The target is the enamine deaminase RidA, a YjgF/YER057c/UK114 family protein from Alphaproteobacteria.

Target sequence: MTTTTHDPDTVPNLGIPTFTQGLMVEGVKDWFVLSGQIGLKADGTLAGRDTESQIRQAFANIANLLADAGLGLDDLVFLRFYLTDPADIPTMRTTRNDFLGSRKVPSTLLVITALANPDWTVEIEAVAARR

Starting nanobody, numbered sequentially along the chain: QVQLVESGGGLVQPGGSLRLSCAASGFTFNGYAMSWVRQAPGEGFEWVSSINVFGTIYDGDSAKGRFTTSRDDAKNTLYLQMSNLQPEDTGVYYCATGAGFSSNGRFGSWGQGTQVTVSS

Predicted complex (target, then binder):
């Protein structure tokens, strides 16, 4: 599987180190589509009431789902972030950079009115591809 | 291309210890959960243990209390410290990417394995 980032000067440069405007993925054998992950631990309890704890737990759930499929973080091809409070946008940017490292993944970040439970302050959708 | 190369196997007496290593290349090691899986002669594969990208360790029944999994991300190396080895631990030990947490789980890339023989 080969990936190529596409960031032409005809589309804005957002200056986000873990972001690319487009990702071409060639030679895909399998798609792995993940349900949106919330900040719940495996035992069903919330990792914390603060958004940072929920973001970090949602990423941990994504990593464990990828691992169950024999995949890793290099296999992520798309992320969508939902927050319920715009004040948490800087926290999401920091935690996504910590999680992704040097990886560049196309993504969308939205602030929405609510998630399915009012105590949930973040949900993260992911798509991965295998070579 | 992903390469996983196991080493450290050998012949040991019951009650003995071994340390297995798995050298990884061709992928970003710190972005993958890693697992040890073994196969006894004439048997299927048995999950031994996994370590996720955050360093959390998940042990199978055979590993609990006797084996310790660790990773060194700076050296791209996965380790299995085995102690109190018994004849039932005899088999080929494989390093694999991913973790089989669920019944439908599967591993990604596999090494060629290293032989562990506990004679009694």
């Amino acid at each position: 599987m080969t990936t190529t980032t596409h960031d032409p000067d005809t589309v804005p440069n957002l200056g986000i180190p873990t972001f690319t405007q487009g990702l071409m993925v060639e030679g895909v054998k399998d798609w792995f589509v993940l349900s949106g992950q919330i900040g719940l631990k495996a035992d069903g309890t919330l990792a914390g009431r603060d958004t940072e704890s929920q973001i970090r737990q949602a990423f941990a759930n994504i990593a464990n789902l990828l691992a169950d499929a024999g995949l890793g973080l290099d296999d992520l091809v798309f992320l969508r972030f939902y927050l319920t409070d715009p004040a948490d946008i800087p926290t999401m940017r920091t935690t996504r950079n910590d999680f992704l490292g040097s990886r560049k993944v196309p993504s969308t970040l939205l602030v929405i009115t609510a998630l399915a439970n009012p105590d949930w302050t973040v949900e993260i959708e992911a798509v991965a591809a295998r070579r | 291309q992903v390469q996983l190369v196991e080493s450290g196997g050998g012949l040991v007496q019951p009650g003995g210890s071994l340390r297995l290593s798995c050298a990884a290349s061709g992928f970003t090691f710190n972005g993958y959960a890693m697992s040890w899986v073994r196969q006894a002669p004439g048997e299927g594969f048995e999950w031994v243990s996994s370590i996720n990208v955050f360093g959390t360790i998940y042990d199978g029944d055979s590993a609990k209390g006797r084996f310790t999994t660790s990773r060194d991300d700076a050296k791209n190396t996965l380790y299995l410290q085995m102690s109190n080895l018994q004849p039932e631990d005899t088999g080929v030990y494989y390093c694999a990417t991913g973790a089989g947490f669920s019944s439908n789980g599967r591993f990604g890339s596999w090494g060629q394995g290293t032989q562990v023989t506990v004679s009694s």

Every structure and binding effect here is inferred by computation, not observed in an experiment.

Would dropping p.Ala33Gly/p.Phe101Tyr from the panel mean missing a better binder?

Result: No, predicted binding is about the same, so the starting nanobody remains the working design. In CDR1, position 33 only grazes target Ala67, with or without its methyl group. In CDR3, Tyr101 rests against target Asn64 and Asp68 as phenylalanine does, keeping the backbone hydrogen bond to Asp68.

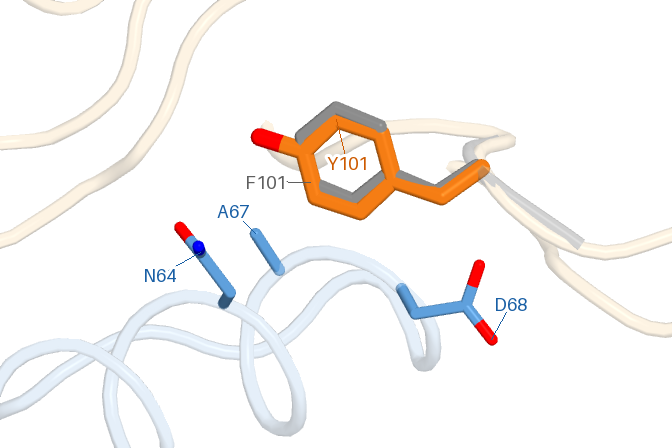
p.Phe101Tyr beside target Asn64, Ala67 and Asp68, with the old side chain gray, the new one orange and target residues blue. The close-ups each come from a single predicted structure, whose polar contacts are dashed; the text goes by what most predictions agree on, which may be fewer bonds.

Is p.Tyr32His/p.Ser102Lys a help, a hindrance or neither?

Result: A major predicted hindrance, leaving no reliable binding pose. In the working design, CDR1's Tyr32 lies against target Leu71, Gly72 and Asp74 and hydrogen-bonds to Asp75. CDR3's Ser102 hydrogen-bonds to target Asp68 through backbone and side chain. Histidine may be too short, or lysine a poor stand-in for a compact hydroxyl despite its complementary charge.

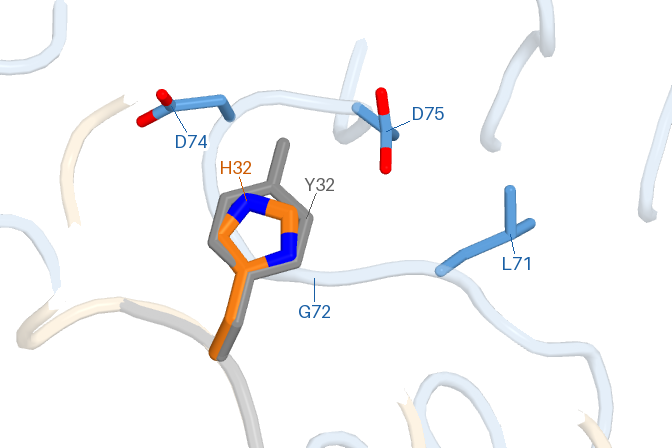
p.Tyr32His, laid onto the earlier pose, with target Leu71, Gly72, Asp74 and Asp75.

Would swapping the working design for p.Asn30Ser/p.Phe101Tyr improve our hit?

Result: No, it is predicted to be a lateral move and is not adopted. CDR1's Asn30 only brushes target Arg103, and serine makes no lasting contact. Tyr101 keeps phenylalanine's contacts and adds target Ala67, with no net benefit.

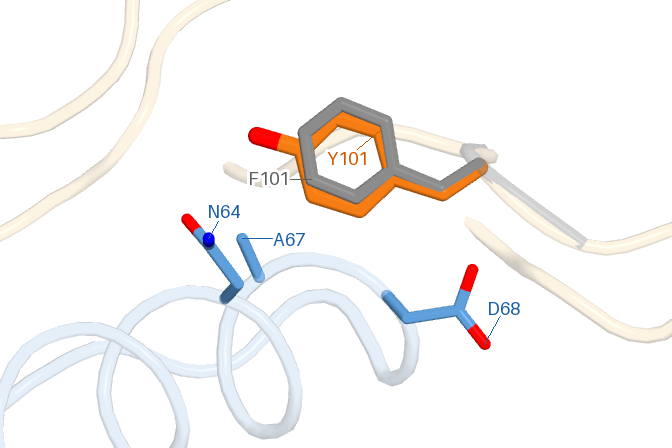
p.Phe101Tyr with target Asn64, Ala67 and Asp68.

Does p.Tyr32Met/p.Arg106Lys raise, lower or preserve binding?

Result: It lowers predicted binding sharply, and no dependable pose emerges. CDR3's Arg106 forms a salt bridge with target Asp30, touches Ala69 and makes backbone hydrogen bonds with Asp68 and Gly70. Lysine keeps the charge but has less reach, while methionine removes Tyr32's ring and hydroxyl. Either could be responsible.

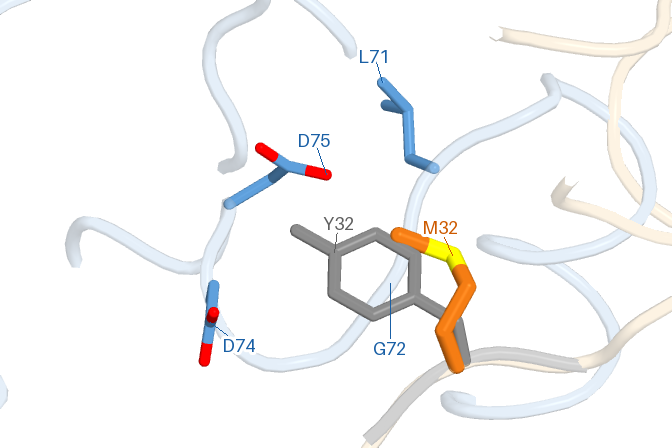
p.Tyr32Met, laid onto the earlier pose, with target Leu71, Gly72, Asp74 and Asp75.

What is the impact of p.Gly98Arg/p.Gly108Ser on binding strength?

Result: Predicted strength falls steeply, with no convincing pose. Both CDR3 glycines skim the target's loop residue Gly70, and Gly98 also skims Ala67. Such light contact may mean the chains pass too closely to admit side chains.

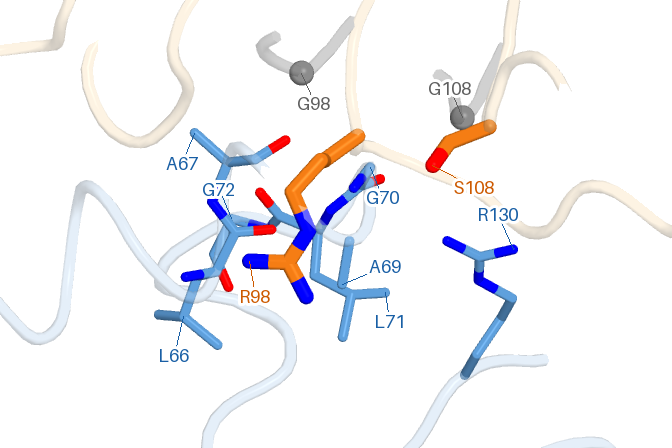
p.Gly98Arg/p.Gly108Ser, laid onto the earlier pose, near target Ala67, Gly70 and their neighbors.

If p.Tyr32Gln/p.Arg106Ile were made, would it lose grip on the target?

Result: Yes, its modelled grip loosens drastically, and its placement becomes uncertain. Glutamine can hydrogen-bond but lacks Tyr32's flat packing surface, and isoleucine cannot form a salt bridge with target Asp30. The two losses cannot be separated here.

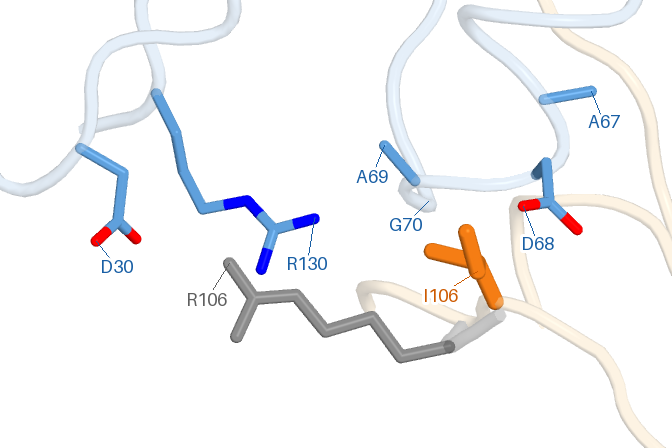
p.Arg106Ile, laid onto the earlier pose, near target Asp30, Asp68, Gly70 and Arg130.

Would leaving out p.Phe101Tyr/p.Asn104Gly mean missing a better binder?

Result: Yes, it is predicted to bind better and becomes the working design. The contacts do not explain why. Tyr101 now has no stable target contact, and CDR3 position 104 has none before or after. The binder also loses Asn52's hydrogen bond to target Asn64 and Ser102's backbone bond to Asp68. Glycine may let the loop settle differently, but it is never tested alone.

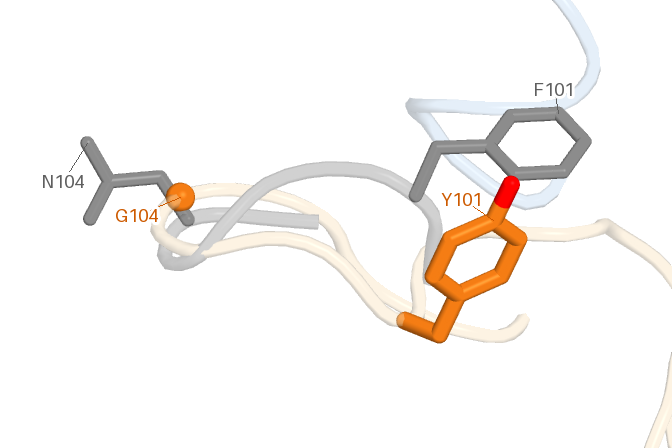
p.Phe101Tyr/p.Asn104Gly, with the old binder laid onto the new pose and no target residue close enough to draw.

What is the verdict on p.Val53Ile/p.Tyr101Gln: help, hindrance or neither?

Result: A predicted help, and both mutations carry forward. In CDR2, Val53 only grazes target Ala63, whereas the longer isoleucine nestles against Ala63 and Leu73, a natural hydrophobic match. Gln101 restores a backbone hydrogen bond to target Asp68, and Ser102 regains its own. Either mutation, or both, could supply the gain.

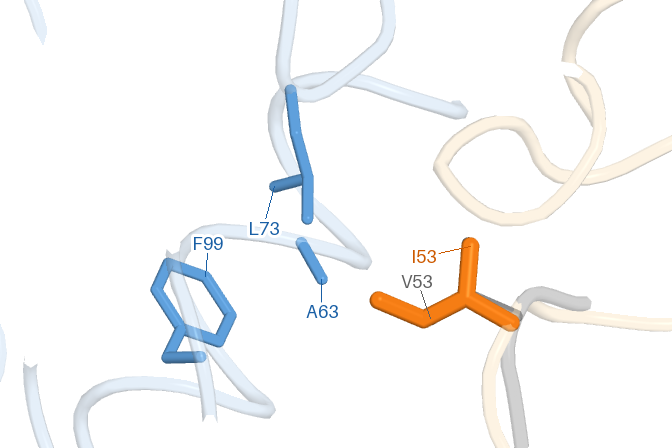
p.Val53Ile with target Ala63, Leu73 and Phe99.

Would replacing the working design with p.Thr28Val/p.Gly98Tyr improve our hit?

Result: No, it is a large predicted setback, without a trustworthy pose. CDR1's Thr28 hydrogen-bonds to target Asp74 through backbone and side chain, and valine has a similar shape but no hydroxyl. Tyrosine at 98 may also crowd target Ala67 and Gly70.

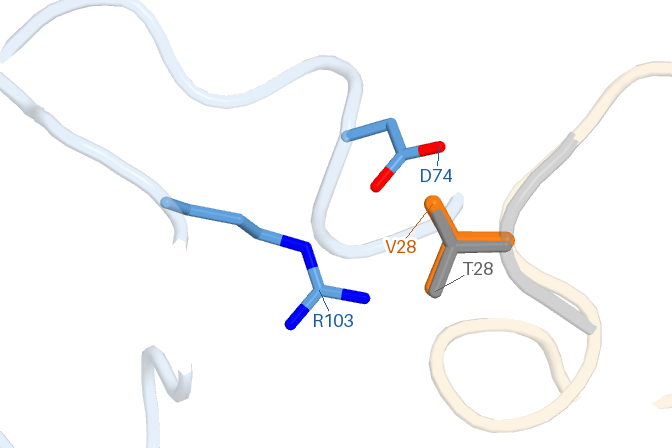
p.Thr28Val, laid onto the earlier pose, with target Asp74 and Arg103.

Is binding raised, lowered or preserved by p.Gly31Thr/p.Tyr32Asn?

Result: Predicted binding is greatly lowered, and the candidate finds no clear pose. CDR1's Gly31 makes a backbone hydrogen bond with target Leu73, which branched threonine might distort. Asparagine is probably too small to cover Tyr32's patch on the target.

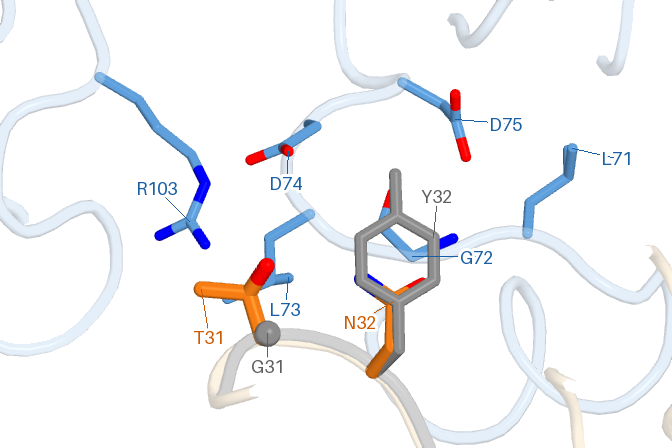
p.Gly31Thr/p.Tyr32Asn, laid onto the earlier pose, with target Leu71 through Asp75 and Arg103.

How does p.Asn52Tyr/p.Gly100Ala affect binding strength?

Result: Predicted strength increases, and this candidate becomes the working design. CDR2's Asn52 has only a glancing contact with target Asn64, while tyrosine lies against both Asn64 and Ala67, plausibly covering more of that helix. Nearby, binder Phe54 trades contact with target Ala63 for Phe99. CDR3's Ala100 skims target Ala67 and Asp68 just as glycine does. The contacts point toward Tyr52, though the pairing leaves that unproven.

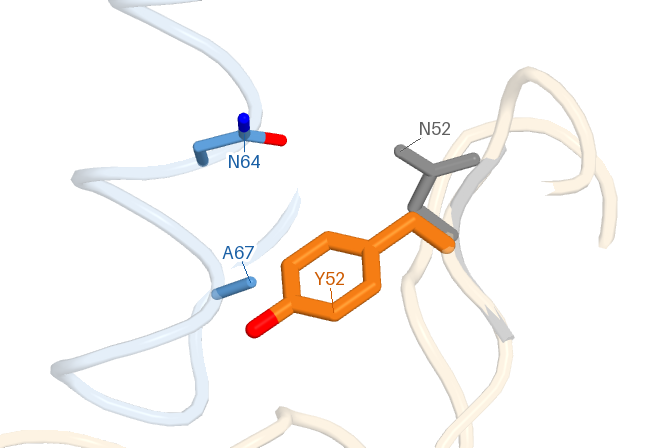
p.Asn52Tyr with target Asn64 and Ala67.

Would a p.Gly98Phe/p.Arg106Asp variant lose its hold on the target?

Result: Yes, its predicted hold weakens severely, with no credible pose. Aspartate at 106 puts a negative charge where arginine pairs with target Asp30, even if it removes a like-charge pairing with Arg130. Phenylalanine again adds bulk at position 98.

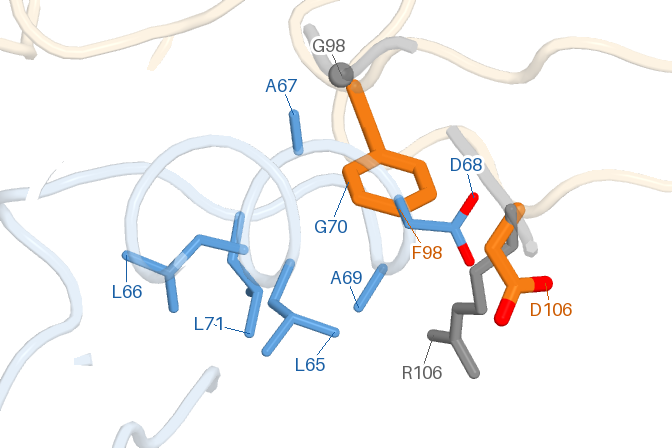
p.Gly98Phe/p.Arg106Asp, laid onto the earlier pose, with target Leu65 through Leu71.

Would dropping p.Thr56Glu mean missing a better binder?

Result: Yes, predicted binding improves, and the mutation joins the working design. The gain belongs to this single CDR2 change, yet neither threonine nor glutamate touches the target consistently, so the contacts offer no explanation.

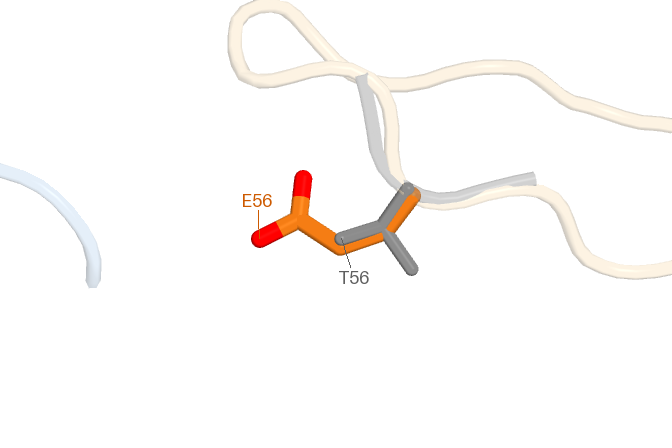
p.Thr56Glu, with no target residue close enough to draw.

Does p.Tyr52Leu/p.Gly98Gln help, hinder or do neither?

Result: It is predicted to hinder badly, leaving the pose unresolved. Leucine replaces the ring lying on target Asn64 and Ala67. However, the binder tolerated asparagine at 52, whereas every candidate enlarging Gly98 loses its pose, making glutamine the likelier culprit.

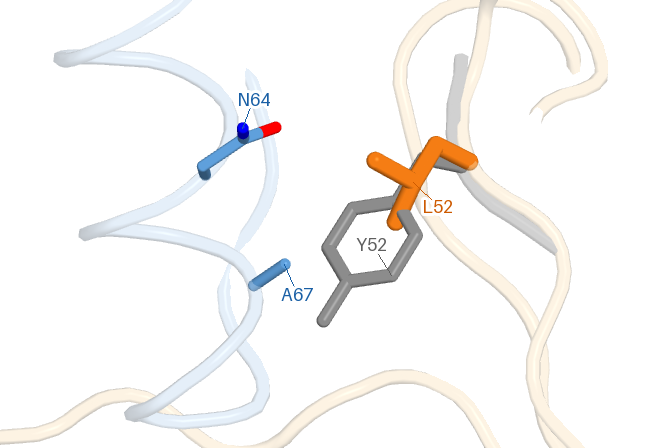
p.Tyr52Leu, laid onto the earlier pose, with target Asn64 and Ala67.

Would switching to p.Gly31Pro improve our hit?

Result: No, this mutation alone is a severe predicted setback, with no reliable pose. Proline restricts the backbone and lacks an amide hydrogen, at the very spot where Gly31 bonds to target Leu73. Together with the threonine candidate, this suggests the position needs glycine's small size or flexibility.

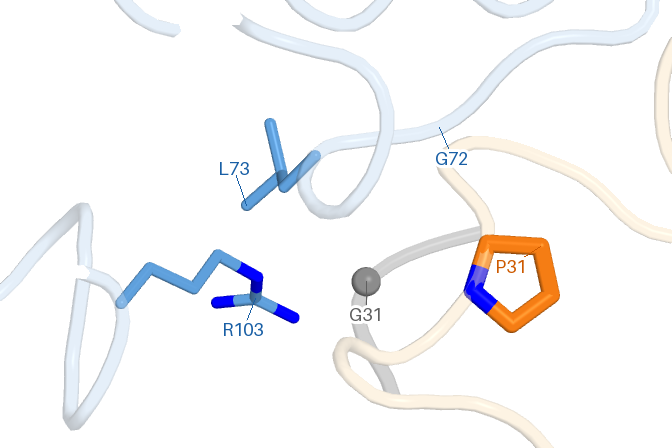
p.Gly31Pro, laid onto the earlier pose, with target Gly72, Leu73 and Arg103.

The best design overall carries p.Asn52Tyr/p.Val53Ile/p.Thr56Glu/p.Gly100Ala/p.Phe101Gln/p.Asn104Gly. It is predicted to bind far better than the start, with a confidently modelled interface.

Final sequence: QVQLVESGGGLVQPGGSLRLSCAASGFTFNGYAMSWVRQAPGEGFEWVSSIYIFGEIYDGDSAKGRFTTSRDDAKNTLYLQMSNLQPEDTGVYYCATGAAQSSGGRFGSWGQGTQVTVSS

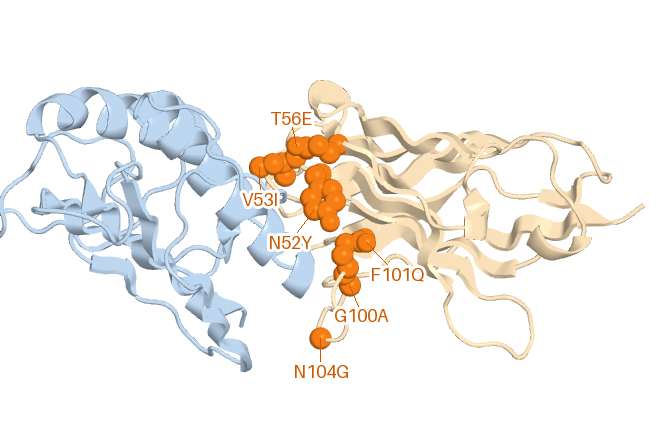
The final complex, with the target pale blue, the binder pale orange and side chains that differ from the start as orange spheres.

The predictions favor a binder that follows the target's helix through Asp68 and the turn beyond it. In CDR1, that means hydroxyl-bearing Thr28 and Tyr32 for target Asp74 and Asp75, and Gly31 against Leu73. In CDR3, the backbones of Ala99, Gln101, Ser102 and Arg106 bond to target Ala67, Asp68 and Gly70, while Ser102's hydroxyl meets Asp68 and Arg106's positive charge meets Asp30.

CDR2 appears to welcome larger aromatic or hydrophobic side chains, with Tyr52, Ile53 and Phe54 covering target Asn64, Ala67, Ala63 and Ala60. Glu56 is also favored, for reasons unknown, and position 101 does not need a ring. The predictions argue against proline at 31, bulk at 98 and replacing Tyr32 or Arg106, although only the proline warning rests on a mutation tested alone.